# Nanobody mutations against an AhpD family core domain

The nanobody covered a mostly helical surface of an alkylhydroperoxidase AhpD family core domain protein, where methionines and aromatic rings lay among polar side chains. All structures and changes in binding came from computation, not experiment.

Target sequence: MEIKNPMEVFQNEAPEVAAAFNNLIGALSSTGGLDARTQQLIYIGMKASQGDAGAVIAHTPMAKQAGATREELKDTILLTLTVSGIKGVVTCLQGALSAYDNC

Starting nanobody: QVQLQESGGGSVQAGGSLTLSCAASGFTKSINAMGWFRQAPGKENEGVAAIRFGNGKTTYADSVKGRFTISRDNAKDTVYLRMNSLKPEDTAIYYCAQLFIYWGGALLPLMWGQGTQVTVSS

Residues are numbered sequentially along each chain, without an antibody numbering scheme. Each variant was made from and compared with the parent, meaning the best design up to that point. Mutated residues are always the binder's.

## F27→P and N32→D

In CDR1, F27 rested on target P15, while N32 touched target N22 and hydrogen-bonded to the backbone of A19. The variant's engagement with the target likely faded sharply. No reliable complex emerged. Proline may have distorted the loop, and aspartate cannot donate a hydrogen bond as asparagine can.

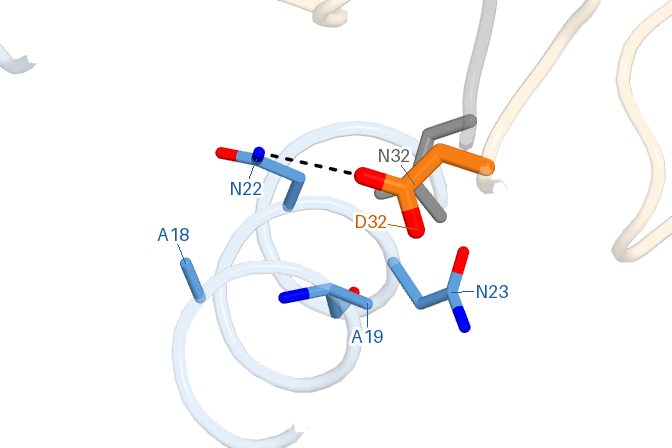
N32→D near target A19 and N22, with the old side chain gray, the new one orange and target residues blue. These views use one predicted model apiece and draw its polar contacts as dashes; the text follows the consensus of the predictions, so the two can differ.

## N32→S and I101→V

N32 lay against target A19 and N22, and I101 in CDR3 packed on target N22 and G26, its backbone bonding to N22. The variant showed far poorer predicted binding. Its placement was uncertain; shortening both side chains may have left too little contact around N22.

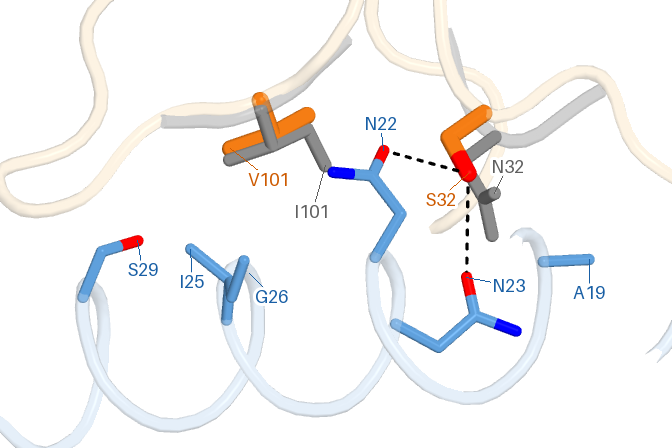
I101→V and N32→S near target A19, N22 and G26.

## N32→M and F100→W

N32 bonded to the target's A19 backbone, and F100 in CDR3 sat against target M7, N22 and I25. Together, the mutations strengthened predicted binding, and this variant became the parent. M32 lay along target A19, N22 and N23, while W100 touched M7, F10, A18 and N22. Binder Q98 also gained a hydrogen bond to target Q11. The larger side chains probably filled the helical surface better, though their contributions could not be separated.

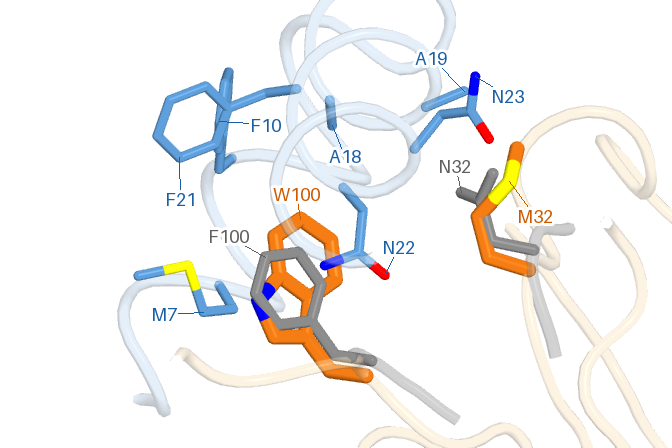
F100→W and N32→M among target M7, F10, A18, A19, N22 and N23.

## W100→N and L108→F

W100 covered target M7, F10, A18 and N22, and L108 in CDR3 touched target M62. Against the target, this form was predicted to perform far worse than the parent. It had no dependable pose, plausibly because a small amide could not cover a largely nonpolar patch.

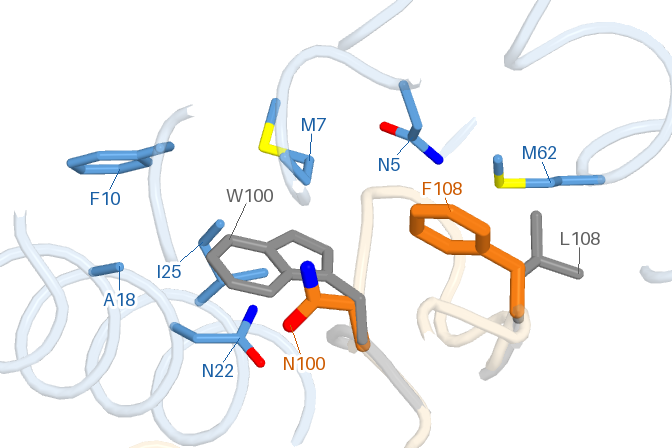
W100→N and L108→F, overlaid on the parent's pose, near target M7, F10 and M62.

## I101→T and L110→I

I101 packed on target N22, I25 and G26, and L110 in CDR3 on target N5, M7 and E8. With both mutations introduced, predicted affinity fell steeply. T101 kept only the backbone bond to N22, I110 merely grazed the target, and binder M32 lost target A19 and N22. A smaller, polar residue at 101 and different branching at 110 apparently loosened the fit.

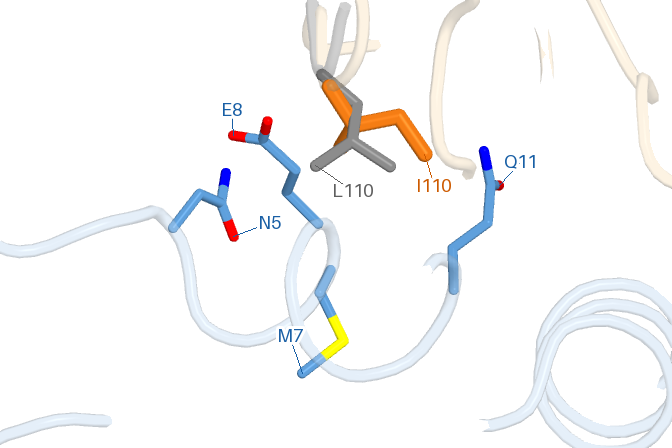
L110→I beside target N5, M7, E8 and Q11.

## Y102→F and L110→R

Y102 in CDR3 lay on target H59 and M62, and L110 on target N5, M7 and E8. Engagement with the target likely dropped greatly. The complex could not be modelled reliably. Arginine may have suited the surface over M7 poorly despite the nearby acid, though the missing tyrosine hydroxyl could also have mattered.

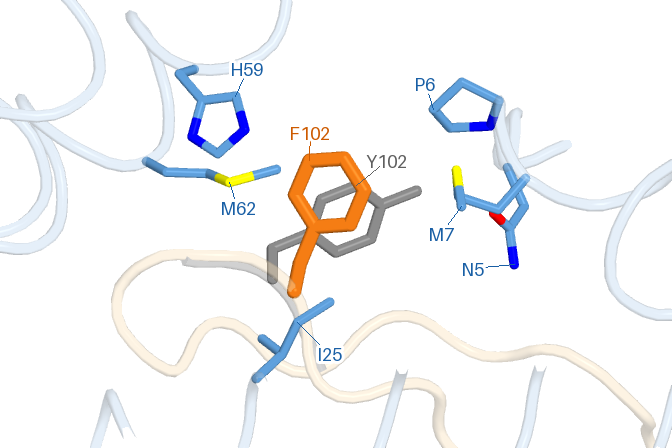
Y102→F near target M7, H59 and M62.

## R52→E and Y102→H

R52 in CDR2 hydrogen-bonded to target S29, S30 and the G26 backbone, while Y102 contacted target H59 and M62. The variant showed much poorer computed binding. No convincing pose was found. Glutamate cannot replace arginine's hydrogen-bond donors, and histidine offers less nonpolar surface than tyrosine.

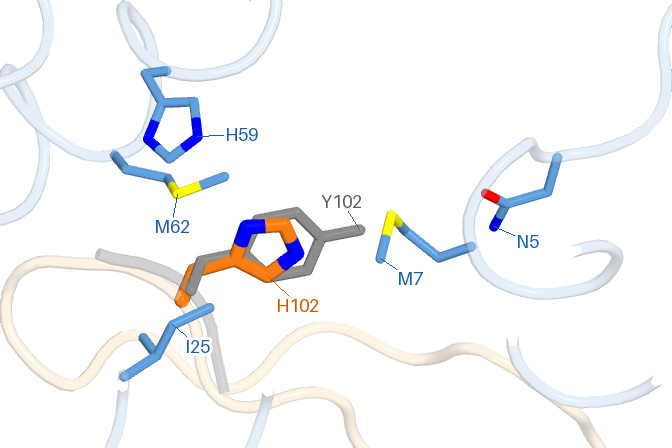
Y102→H near target M7, H59 and M62.

## S30→A and W103→Q

Binder S30 in CDR1 hydrogen-bonded to target Q11. W103 in CDR3 packed on target F21, I25, Y43 and H59, with a backbone bond to Q40. The pair strengthened predicted binding, and both joined M32 and W100 in the new parent. A30 still touched Q11, and Q103 kept Q40, Y43 and H59 but no longer reached F21 or I25. The lost contacts do not explain the gain; perhaps the slimmer glutamine let CDR3 settle more comfortably.

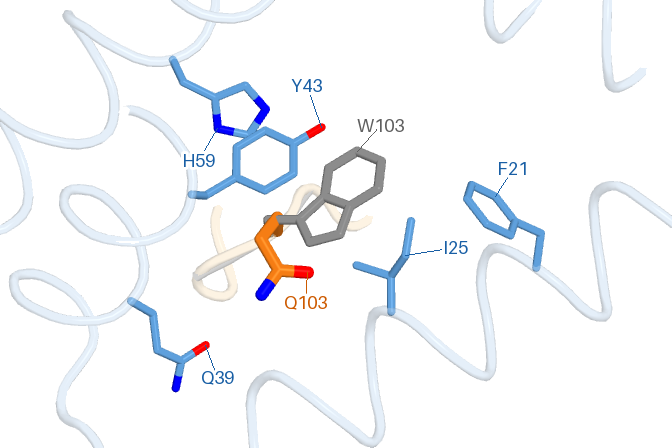
W103→Q among target F21, I25, Y43 and H59.

## Y102→F and L110→Q

In this parent, Y102 hydrogen-bonded to target N5 and packed on M7, H59 and M62, while L110 covered target N5, M7 and E8. The mutated form was predicted to perform far worse than the parent. F102 kept the packing but lost the bond. Q110 bonded to N5 and touched target Q11, leaving M7 and E8, and binder A30 and Q98 both lost Q11. The new polar contact seemingly could not repay those losses.

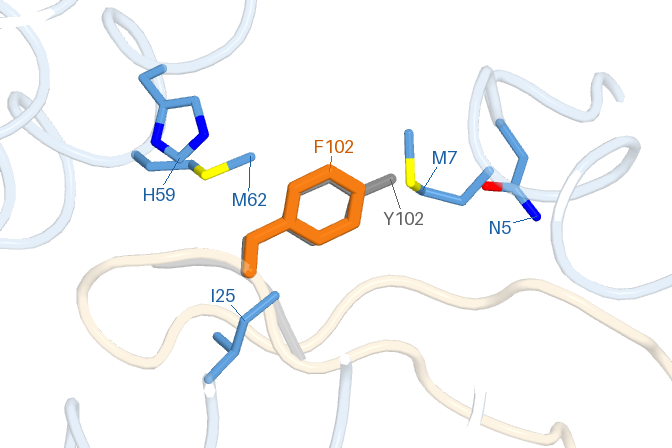
Y102→F beside target N5, M7, H59 and M62.

## A30→S and Q98→S

Both residues met target Q11, A30 by packing and Q98, in CDR3, through a hydrogen bond. With the two serines introduced, modelled affinity fell. The restored binder S30 contacted target Q11 and P15, but S98 made no stable contact, probably being too short to reach Q11.

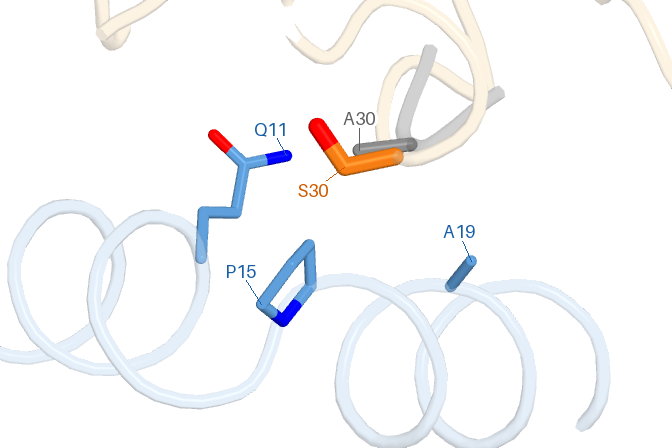
A30→S near target Q11, P15 and A19.

## Y102→F and G105→S

Y102 bonded to target N5 and lay on M7, H59 and M62; G105 in CDR3 only brushed target S29 and Q40. The variant's engagement likely faded severely. Its pose was unresolved. The hydroxyl needed for the N5 bond was gone, and serine may have restricted a turn that relied on glycine.

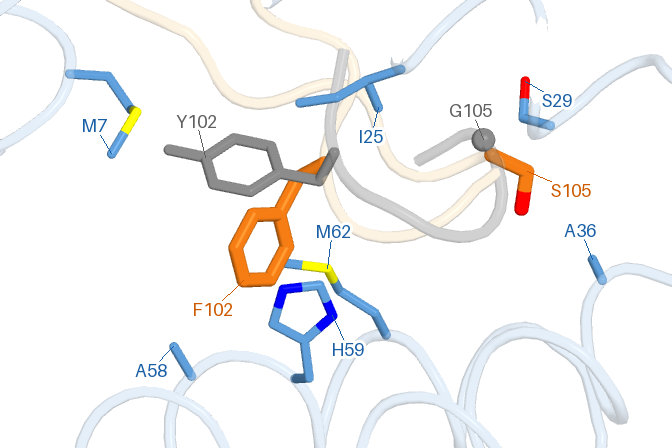
Y102→F and G105→S, overlaid on the parent's pose, near target M7, S29, H59 and M62.

## F27→L and L110→S

F27 touched target P15, and L110 lay over target N5, M7 and E8. The variant showed far poorer predicted binding. L27 still met P15, but S110 exchanged leucine's packing for a hydrogen bond to target Q11, which binder A30 and Q98 no longer contacted. Uncovering the patch around M7 was the likelier cause.

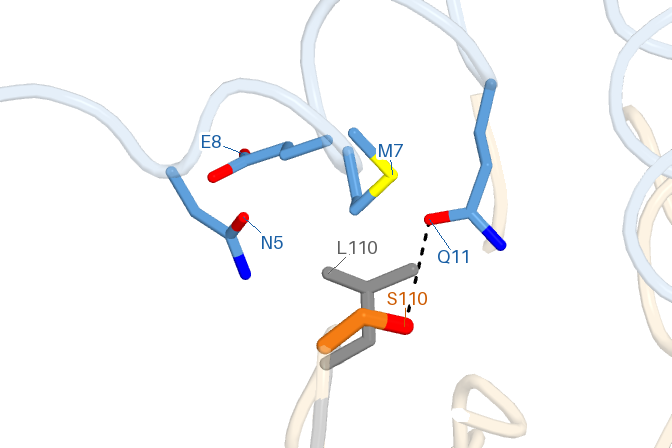
L110→S beside target N5, M7, E8 and Q11.

## R52→T and W100→L

R52 bonded to target G26 and S29, and W100 spanned target M7, F10, A18 and N22. The mutations greatly weakened predicted binding. No trustworthy pose remained. Threonine presumably lacked arginine's reach, and leucine, though hydrophobic, lacked tryptophan's broad face.

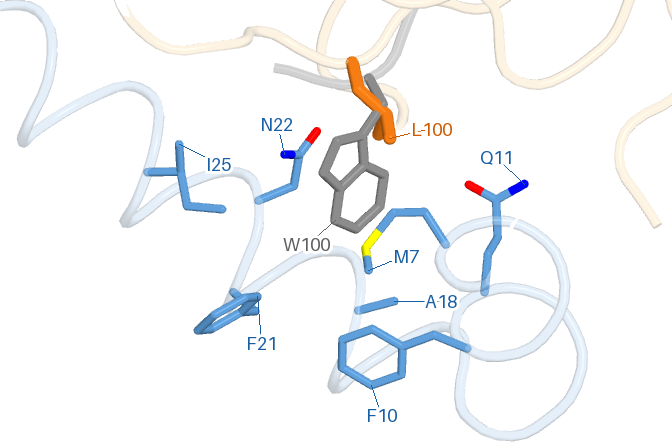
W100→L, overlaid on the parent's pose, among target M7, F10, A18 and N22.

## R52→I and I101→V

R52 bonded to target G26 and S29, while I101 packed on target N22, I25 and G26. Against the target, this form was expected to perform worse than the parent. I52 had no lasting contact, and V101 held on to N22 alone. Both shorter residues seemed to fall short of the helix around G26.

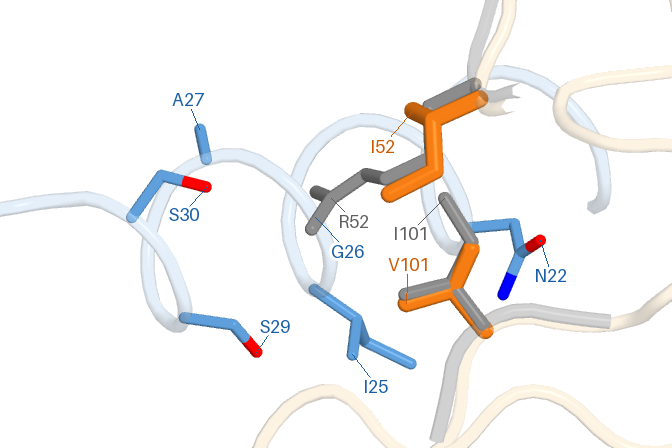
I101→V and R52→I near target N22, I25, G26 and S29.

## F27→S and M111→Y

F27 rested on target P15, and M111 in CDR3 on target E8. With both mutations introduced, predicted affinity held about steady, and the parent was kept. S27 lost P15, but Y111 retained E8 and hydrogen-bonded to target N12, while binder K29 formed a salt bridge with target E16. Gains and losses at this edge may have cancelled.

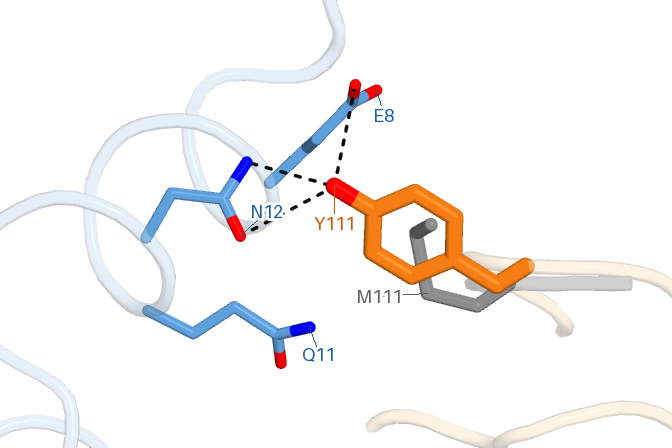
M111→Y beside target E8, Q11 and N12.

## I101→M and G105→R

I101 fitted against target N22, I25 and G26, while G105 lightly touched target S29 and Q40. Engagement with the target likely weakened drastically. The binder could not be placed with confidence. Arginine may have crowded the turn, and flexible methionine may have matched the helix less well than isoleucine.

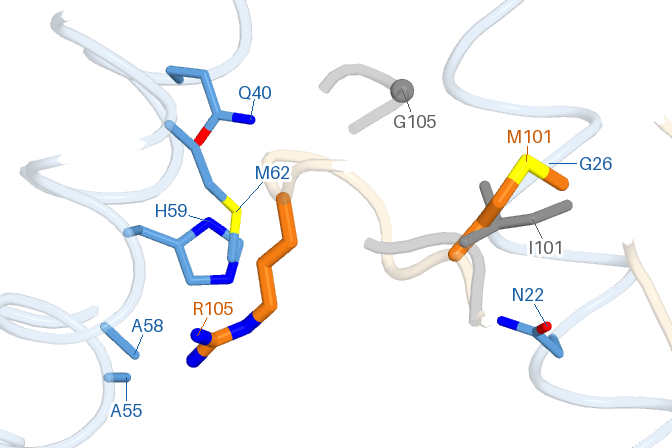
I101→M and G105→R, overlaid on the parent's pose, near target N22, G26 and Q40.

## W100→Y and M111→K

W100 contacted target M7, F10, A18 and N22, and M111 touched target E8. The variant showed poorer modelled binding. Y100 met M7, N22 and I25, as the original phenylalanine had, and K111 formed a salt bridge with E8. That charge pair apparently did not offset losing F10 and A18.

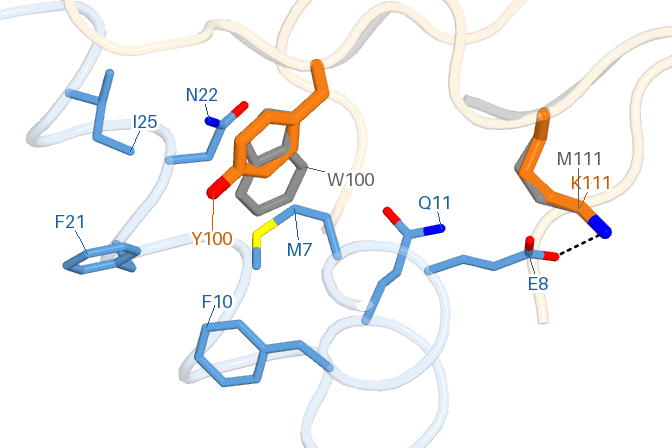
W100→Y and M111→K near target M7, E8, F10, N22 and I25.

## Y102→N and G104→S

Y102 reached target N5, M7, H59 and M62, and G104 in CDR3 skimmed target S29, A36, Q39 and Q40. The pair sharply weakened computed binding. No credible complex formed. Asparagine removed the ring from between the methionines, and there may have been little room for serine.

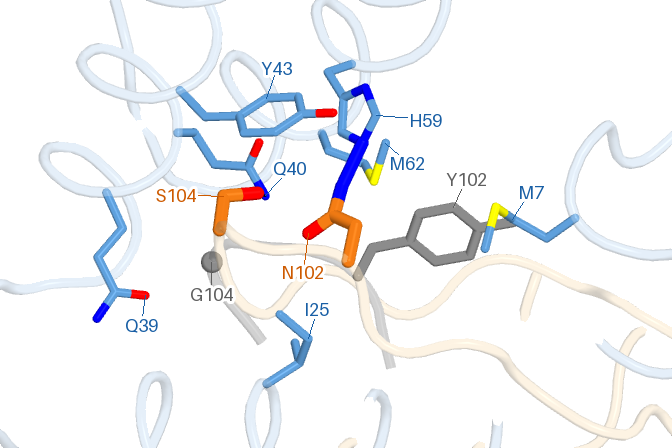
Y102→N and G104→S near target M7, Q39, Q40, H59 and M62.

## Y102→H and G105→F

Y102 bonded to target N5 and packed on M7, H59 and M62, while G105 grazed target S29 and Q40. This form was predicted to perform much worse than the parent. Its position was again unreliable. Histidine was probably too short to bridge the same residues, and phenylalanine may have overfilled the turn.

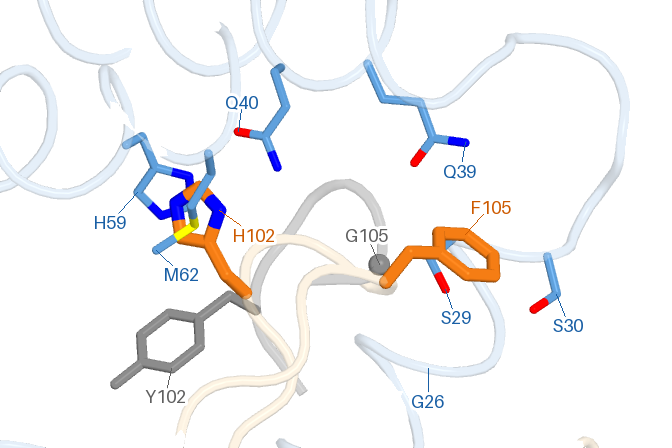
Y102→H and G105→F, overlaid on the parent's pose, near target S29, Q40, H59 and M62.

## The resulting design

The best design carried S30→A, N32→M, F100→W and W103→Q. It was predicted to bind better than the starting nanobody, with a confidently modelled interface.

Final sequence: QVQLQESGGGSVQAGGSLTLSCAASGFTKAIMAMGWFRQAPGKENEGVAAIRFGNGKTTYADSVKGRFTISRDNAKDTVYLRMNSLKPEDTAIYYCAQLWIYQGGALLPLMWGQGTQVTVSS

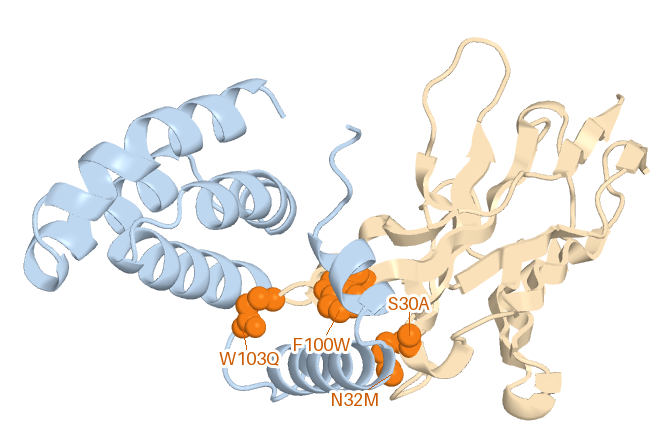
The final complex, with the target pale blue, the binder pale orange and the side chains changed from the start as orange spheres.

## What the target wants from a binder

Because mutations came in pairs, preferences at single positions remain inferences. The predictions favored a CDR3 with closely fitted nonpolar and aromatic side chains: tryptophan at 100 over target M7, F10 and A18; isoleucine at 101 against target N22, I25 and G26; tyrosine at 102 linking target N5, M7, H59 and M62; and leucine at 110 over target N5, M7 and E8. Around this core they favored methionine at 32 along target A19 to N23, and long hydrogen-bonding side chains at 52 (arginine, toward target G26 and S29) and 98 (glutamine, toward target Q11).

More bulk was not always preferred, since glutamine at 103, paired with alanine at 30, outperformed tryptophan with serine. Edge positions 27 and 111 appeared more tolerant. The predictions argued against shrinking 52, 100 or 101, replacing Y102 even with phenylalanine, adding side chains at G104 or G105, and trading packing around target M7 for an isolated polar contact.